The target is a tetratricopeptide repeat protein from Nitrobacteraceae.

Target sequence: MRRYLLPRPSAVVTAIVLVAAATGSASAQSLNQGVSALNRQDFQRASRIFIPLAEHGNASAQAYLGYLFQTGRGVPQNLTEAAMWYRRAAEQGDSLAQYSLGLLYDRGQGVPRDIVEAGKWLNLATAAAPPAARDARQRIRDAVNGKMSRGELAQARLRALEWAPTREH

Starting binder sequence: MTEEERKQLEKDLKVAEKAYALAVKKYEEAIEKAKEGTEEAKEELKAAENALLETGEDLGDSKEDLAQ

Predicted starting complex, target first:
């Protein structure tokens, strides 16, 4: 037997507002659940939570999903997929993804090796690093910078200075 | 040095000059934004100061390379 809901005009407006608020709250809740699963090393659950969030443009979920593909935890390892997810998050300004993408470019993992792109992304990641991670990221950036010619170093810095974040939504 | 090497060094100098000019612009913008007093603006000012120092050093190095 079909159930028909015949909403009053105010109930329809209320339902639309509640759905929007619940969707936003559910998205924040889902990200936290994914991080909790990750911290418990429940990588299959983490990937199942992060995939829809990442597809809908959540930068943190994209960075975490890139990590799962890079390490083959919860999903089969795929460095090309990892680089693609890290890039989406990095273009939104996620500093962990910028750091990880820079290392992939330095090593030619999932993307062709490109030391200037590595330098660009590591410069951005260090500038955006939380205080606790800044020293470690700076040490890695400086090691990669040491591989570059003076021209390559200047080009990487120019590319980083020209870059601006682009939000997905 | 060869003519090819000189051309590459001149290209590198142009890149370094452009990066330094952009770092100066971002530093001036960050100083103005820092009047807001937010933690975000303070972190942006710190990043802009670092970029200014690094690009200035690159520019100096590029000029030395051409002066050979």
């Amino acid at each position: 037997m079909r159930r028909y809901l015949l909403p009053r005009p105010s109930a329809v407006v209320t339902a639309i507002v509640l759905v929007a608020a619940a969707t936003g709250s559910a998205s924040a809740q889902s990200l936290n659940q994914g991080v909790s699963a990750l911290n418990r090393q429940d990588f299959q659950r983490a990937s199942r939570i992060f995939i829809p969030l990442a597809e809908h443009g959540n930068a943190s979920a994209q960075a975490y999903l890139g990590y799962l593909f890079q390490t083959g935890r919860g999903v089969p390892q795929n460095l090309t997929e990892a680089a693609m997810w890290y890039r989406r998050a990095a273009e939104q300004g996620d500093s962990l993804a910028q750091y990880s993408l820079g290392l992939l470019y330095d090593r030619g993992q999932g993307v062709p090796r490109d030391i200037v792109e590595a330098g660009k992304w590591l410069n951005l990641a260090t500038a955006a690093a939380p205080p606790a991670a800044r020293d470690a990221r700076q040490r890695i950036r400086d090691a990669v910078n040491g591989k570059m010619s003076r021209g390559e170093l200047a080009q990487a810095r120019l590319r980083a200075l020209e870059w601006a974040p682009t939000r997905e939504h | 040095m060869t003519e090819e090497e000189r051309k590459q060094l001149e290209k590198d100098l142009k890149v370094a000059e452009k990066a330094y000019a952009l770092a100066v612009k971002k530093y001036e913008e960050a100083i103005e934004k820092a009047k807001e007093g937010t933690e975000e603006a303070k972190e942006e000012l710190k990043a802009a100061e670092n970029a200014l120092l690094e690009t200035g050093e690159d520019l100096g190095d590029s000029k030395e390379d051409l002066a050979q």

All structures and changes in binding described here are computed, and none has been checked by measurement.

Would D12E+L22Y be expected to help or hurt the interaction with the target? Hurt, and badly. In the starting design, our first reference, binder Asp12 rests against target Gly151, and binder Leu22 against target Leu161 and Glu162. The mutant cannot be placed reliably. Both replacements add bulk, so crowding at either site is plausible.

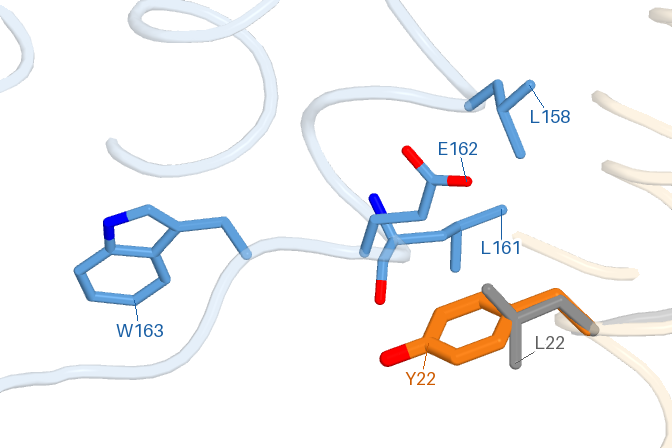
L22Y overlaid on the reference pose near target Leu161 and Glu162, with the old side chain gray, the new one orange and target residues blue. The close-ups each come from a single predicted structure, whose polar contacts are dashed; only those that persist from model to model count as bonds in the text.

Does L22R strengthen the binder's predicted hold? No, it gets far weaker, with no dependable bound structure. Arginine might seem a good partner for target Glu162, but this lone replacement suggests that the nonpolar fit of binder Leu22 against target Leu161 matters more.

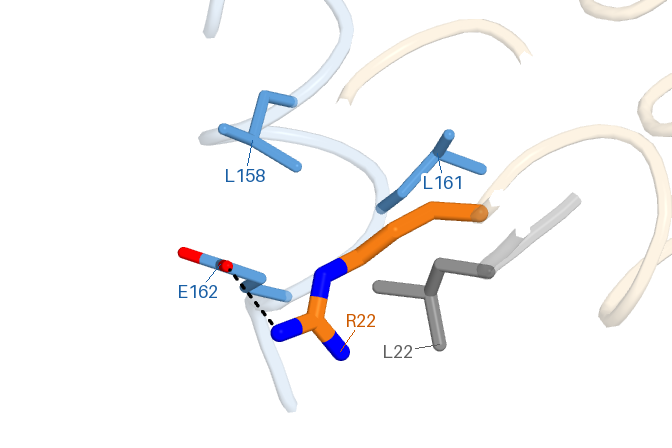
L22R beside target Leu158, Leu161 and Glu162.

What's the computed verdict on D12R+A47M? Very unfavourable, with the binding mode left uncertain. Binder Asp12 loses its established place by target Gly151, and a long methionine replaces binder Ala47, which only grazes target Ala127. Arginine may be repelled by nearby target Arg150, though the methionine could also be responsible.

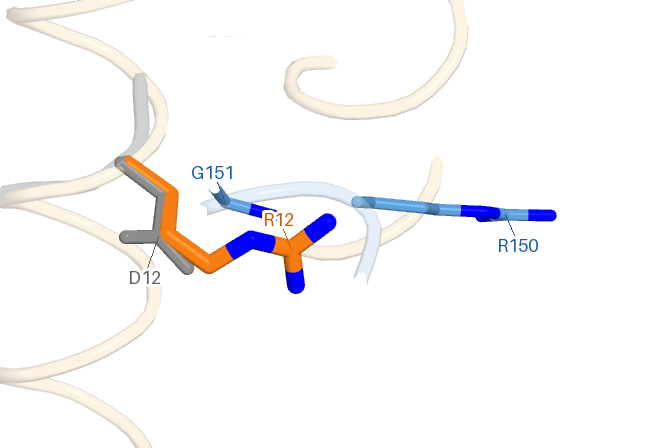
D12R overlaid on the reference pose near target Arg150 and Gly151.

Does A19Y+D58V make this a weaker binder in the model? Yes, much weaker, and no trustworthy complex emerges. Binder Ala19 lies against target Leu158, where a ring may not fit. Binder Asp58 forms a salt bridge with target Arg157, which valine cannot do. Either change could account for the loss.

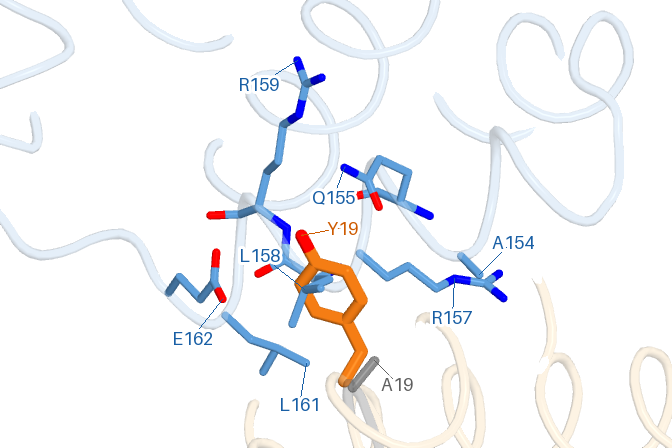
A19Y overlaid on the reference pose near target Ala154, Arg157 and Leu158.

Is V15T+T55F predicted to help or hurt? It hurts greatly, leaving the binder's position unresolved. Binder Val15 nestles against target Ala154, Gln155 and Leu158, and threonine brings a hydroxyl to this largely nonpolar patch. Binder Thr55 just brushes target Leu161, but that need not mean there is room for phenylalanine.

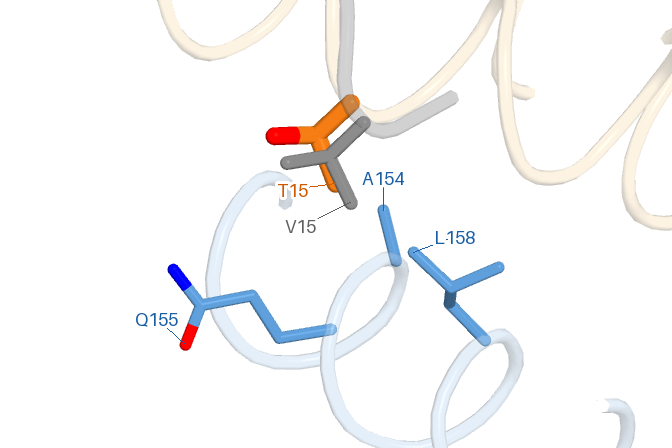
V15T beside target Ala154, Gln155 and Leu158.

Does K26E+E54Q tighten the modelled grip on the target? No, it loosens sharply, and the placement becomes unreliable. Binder Lys26 lies along target Leu161, while binder Glu54 forms salt bridges with target Arg141 and Arg157. Glutamine gives up the charge those bridges need, although the charge reversal at binder position 26 may contribute too.

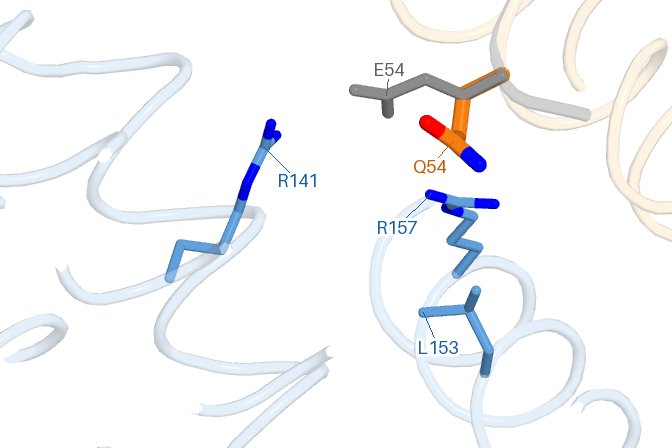
E54Q overlaid on the reference pose near target Arg141, Leu153 and Arg157.

How does D61N fare in the prediction? Very favourably, and this mutant becomes the reference. Binder Asp61 leans on target Arg150 without a salt bridge, and Asn61 does the same, so the contacts do not explain the gain. A neutral amide may simply sit more comfortably between the binder's acidic Asp58 and Asp65.

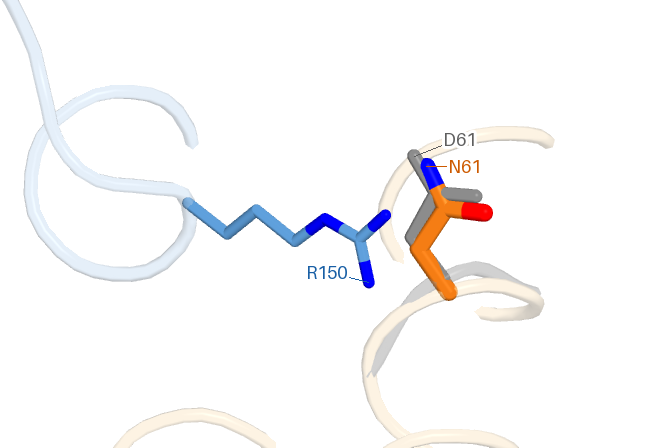
D61N beside target Arg150.

Is E43K+A51E expected to weaken binding? Yes, severely, with no convincing bound arrangement. Binder Glu43 forms a salt bridge with target Arg134, which lysine would tend to repel. Glutamate also puts a charge where binder Ala51 lightly meets the hydrophobic target Leu161. The two effects cannot be separated.

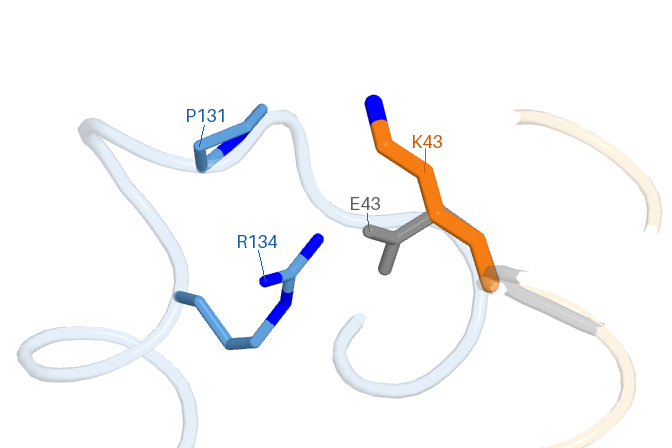
E43K overlaid on the reference pose near target Pro131 and Arg134.

Would Y20H+L53R help or hurt the modelled interaction? Help, by a wide margin, and both replacements join the reference. Neither binder position touches the target steadily, before or after. Elsewhere, binder Ala47 settles against target Ala127, and binder Thr55 against target Arg157. The benefit seems indirect, perhaps a shift in how the helices sit, and neither replacement can be credited alone.

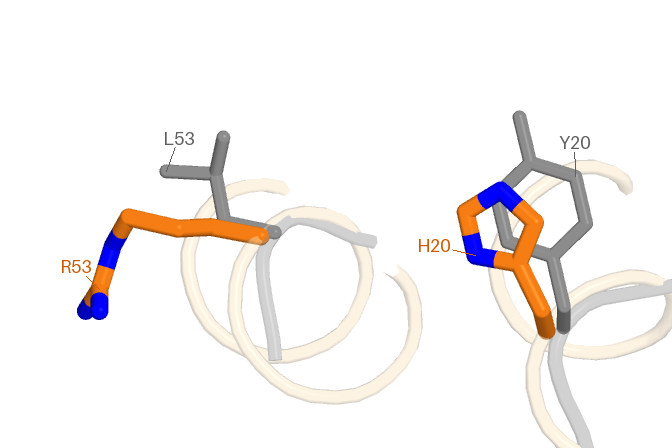
Y20H+L53R, with no target residue close enough to be drawn.

Does K7E+D58T strengthen predicted binding? No, it gets weaker. Binder position 7 has no lasting target contact either way. Binder Thr58 touches target Ala154 and hydrogen-bonds to target Arg157, but the salt bridge made by Asp58 is gone. Binder Glu54 also trades its bridge to Arg157 for a backbone hydrogen bond, and binder Ala47 leaves target Ala127. Hydrogen bonds seem a poor substitute for charge pairing here.

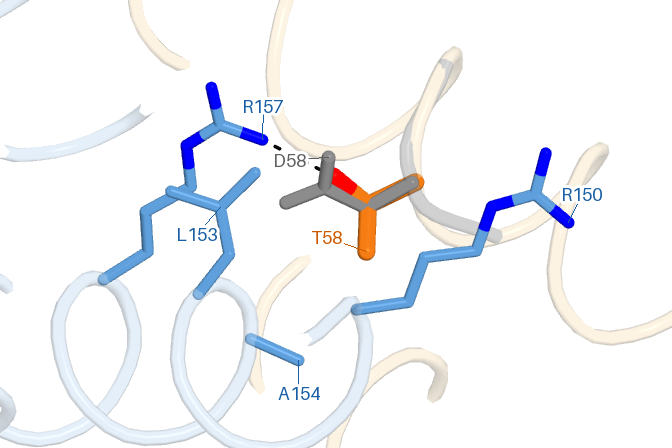
D58T beside target Arg150, Ala154 and Arg157.

What's the model's verdict on E54P+D58Y? Strongly unfavourable, and it cannot settle on a complex. The replacements remove the binder's acids facing target Arg141 and Arg157. Proline, which lacks a backbone amide hydrogen, probably disturbs the binder's second helix as well.

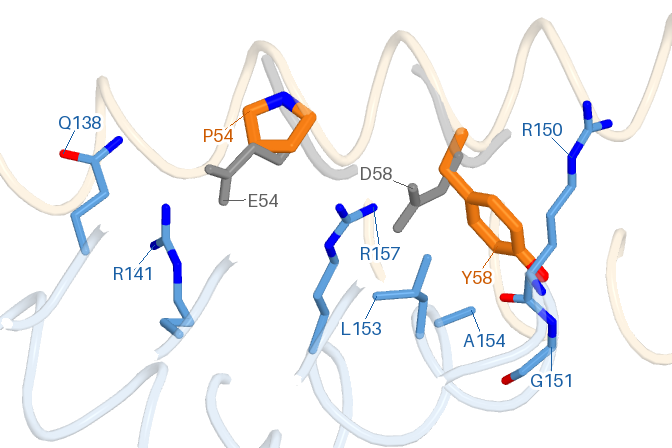
E54P+D58Y near target Arg141, Leu153 and Arg157.

Does D12T+L22D lower the computed affinity? Yes, steeply, and the binding geometry is left in doubt. Threonine alters the binder's contact with target Gly151, while aspartate puts a negative charge beside target Leu161 and Glu162. As with L22R, losing the binder's hydrophobic leucine is a likely cause, though the threonine is not tested alone.

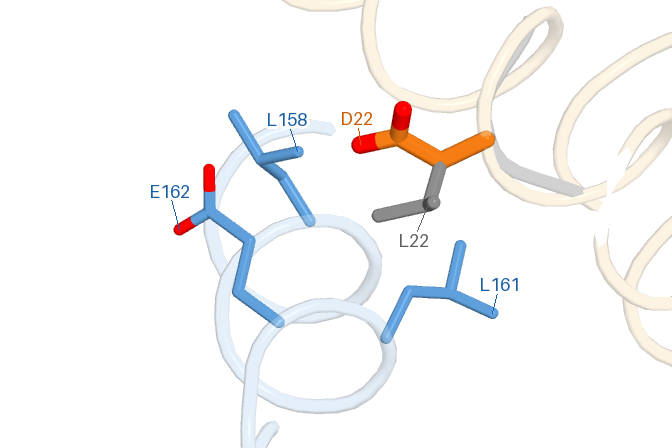
L22D overlaid on the reference pose near target Leu158, Leu161 and Glu162.

Should we expect A16Y+E54D to help or hurt? To hurt considerably, with no credible placement on the target. Binder Ala16 only skims target Ala154, and tyrosine may be too large for the gap. Binder Asp54 keeps the charge but has less reach toward target Arg141 and Arg157.

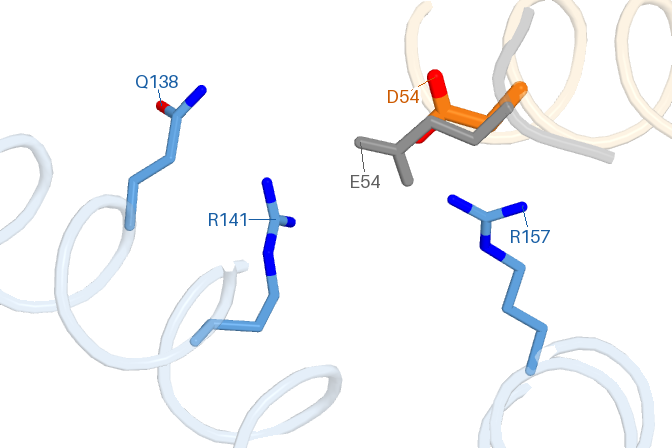
E54D beside target Gln138, Arg141 and Arg157.

Does V15L+I31K strengthen the hold in the model? Yes, and this mutant is the new reference. Binder Val15 sits against target Ala154, Gln155 and Leu158, whereas Leu15 only grazes target Gly151 and Ala154. Binder position 31 stays clear of the target. Binder Asp12 gains contact with target Arg150, but binder Asp65 keeps only its salt bridge there, and binder Lys18 loses its bridge to target Glu162. These contacts do not explain the improvement, which could come from either replacement.

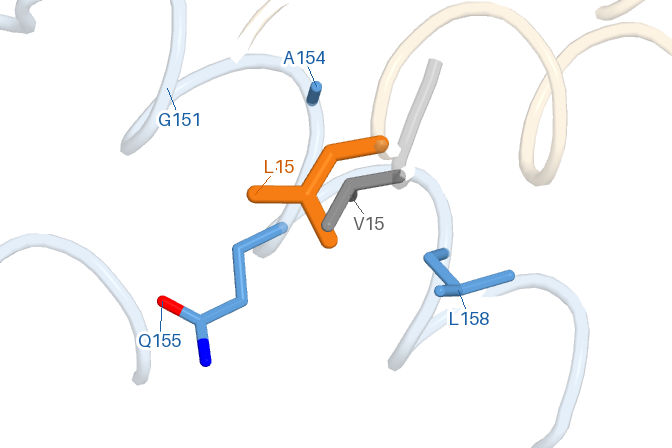
V15L beside target Gly151, Ala154, Gln155 and Leu158.

Where does the prediction land on E28K? It is neutral, with binding about the same, so the reference stands. Binder position 28 has no steady target contact with either charge. Binder Asp65 regains its close fit against target Arg150, to little apparent effect.

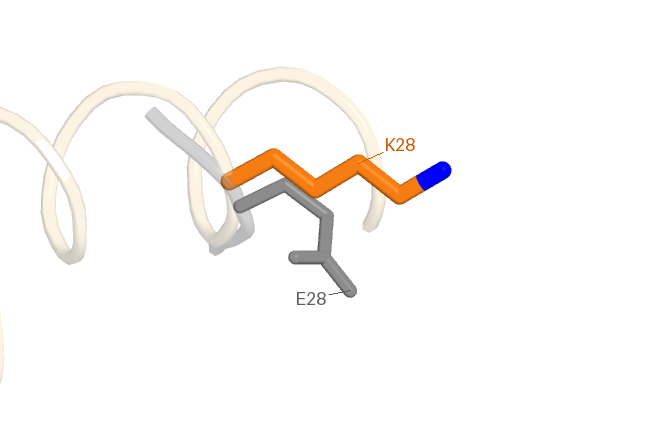
E28K, with no target residue close enough to be drawn.

Does L22I+E54D make for a weaker predicted binder? Yes, weaker. Binder Ile22 still meets target Leu161 and Glu162, binder Asp54 still bridges to target Arg141 and Arg157 and now rests against the latter, and binder Lys18 recovers its bridge to target Glu162. The contacts leave the decline unexplained, though side-chain shape or reach may matter. Since Asp54 can hold its bridges here, Tyr16 looks the likelier cause of the uncertain placement of A16Y+E54D.

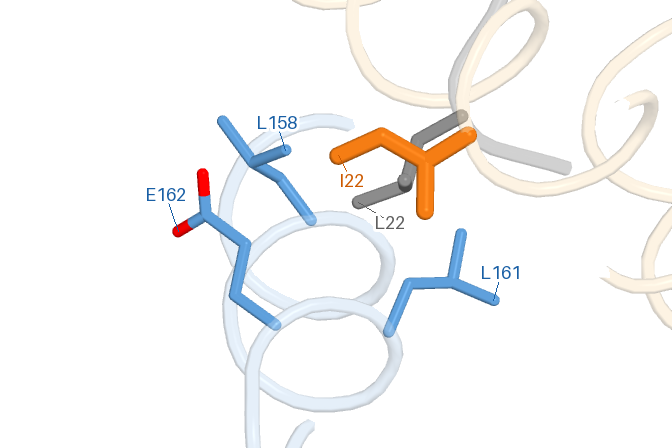
L22I beside target Leu158, Leu161 and Glu162.

The best design overall carries V15L+Y20H+I31K+L53R+D61N. It is predicted to bind far better than the starting design, and its interface is modelled with confidence.

Final binder sequence: MTEEERKQLEKDLKLAEKAHALAVKKYEEAKEKAKEGTEEAKEELKAAENALRETGEDLGNSKEDLAQ

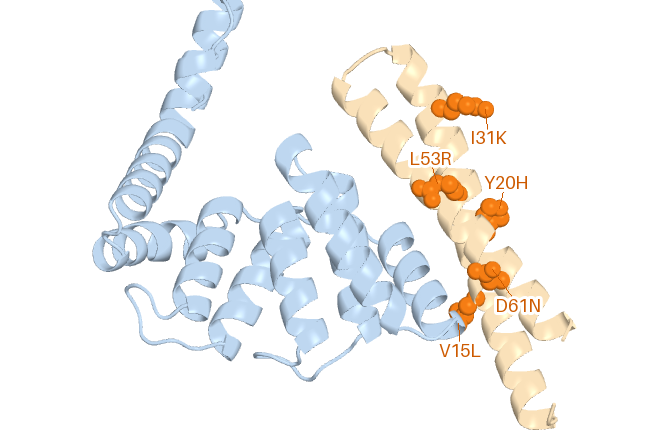
The final complex, with the target pale blue, the binder pale orange and side chains that differ from the start as orange spheres.

For this target, the predictions favor a binder that serves both a nonpolar patch and a series of arginines. On the binder's first helix, small Ala19 and the aliphatic stem of Lys18 meet target Leu158, Leu22 covers target Leu161 and Glu162, and Lys26 lies on Leu161 and hydrogen-bonds to its backbone. Binder Asp12 sits by target Arg150 and Gly151.

On the second helix, the predictions favor acids wherever a salt bridge forms: binder Glu43 with target Arg134, Glu54 with Arg141 and Arg157, Asp58 with Arg157, and Asp65 with Arg150. Neutral asparagine is preferred to aspartate at binder position 61, and compact binder Ala47 and Thr55 fit against target Ala127 and Arg157, respectively.

The predictions argue against a charge at binder position 22, removal of the bridging acids, proline within the helix, and bulky replacements for the small residues facing the target, although most of that evidence comes from paired replacements. Positions outside the interface also deserve attention, since changing them can improve predicted binding.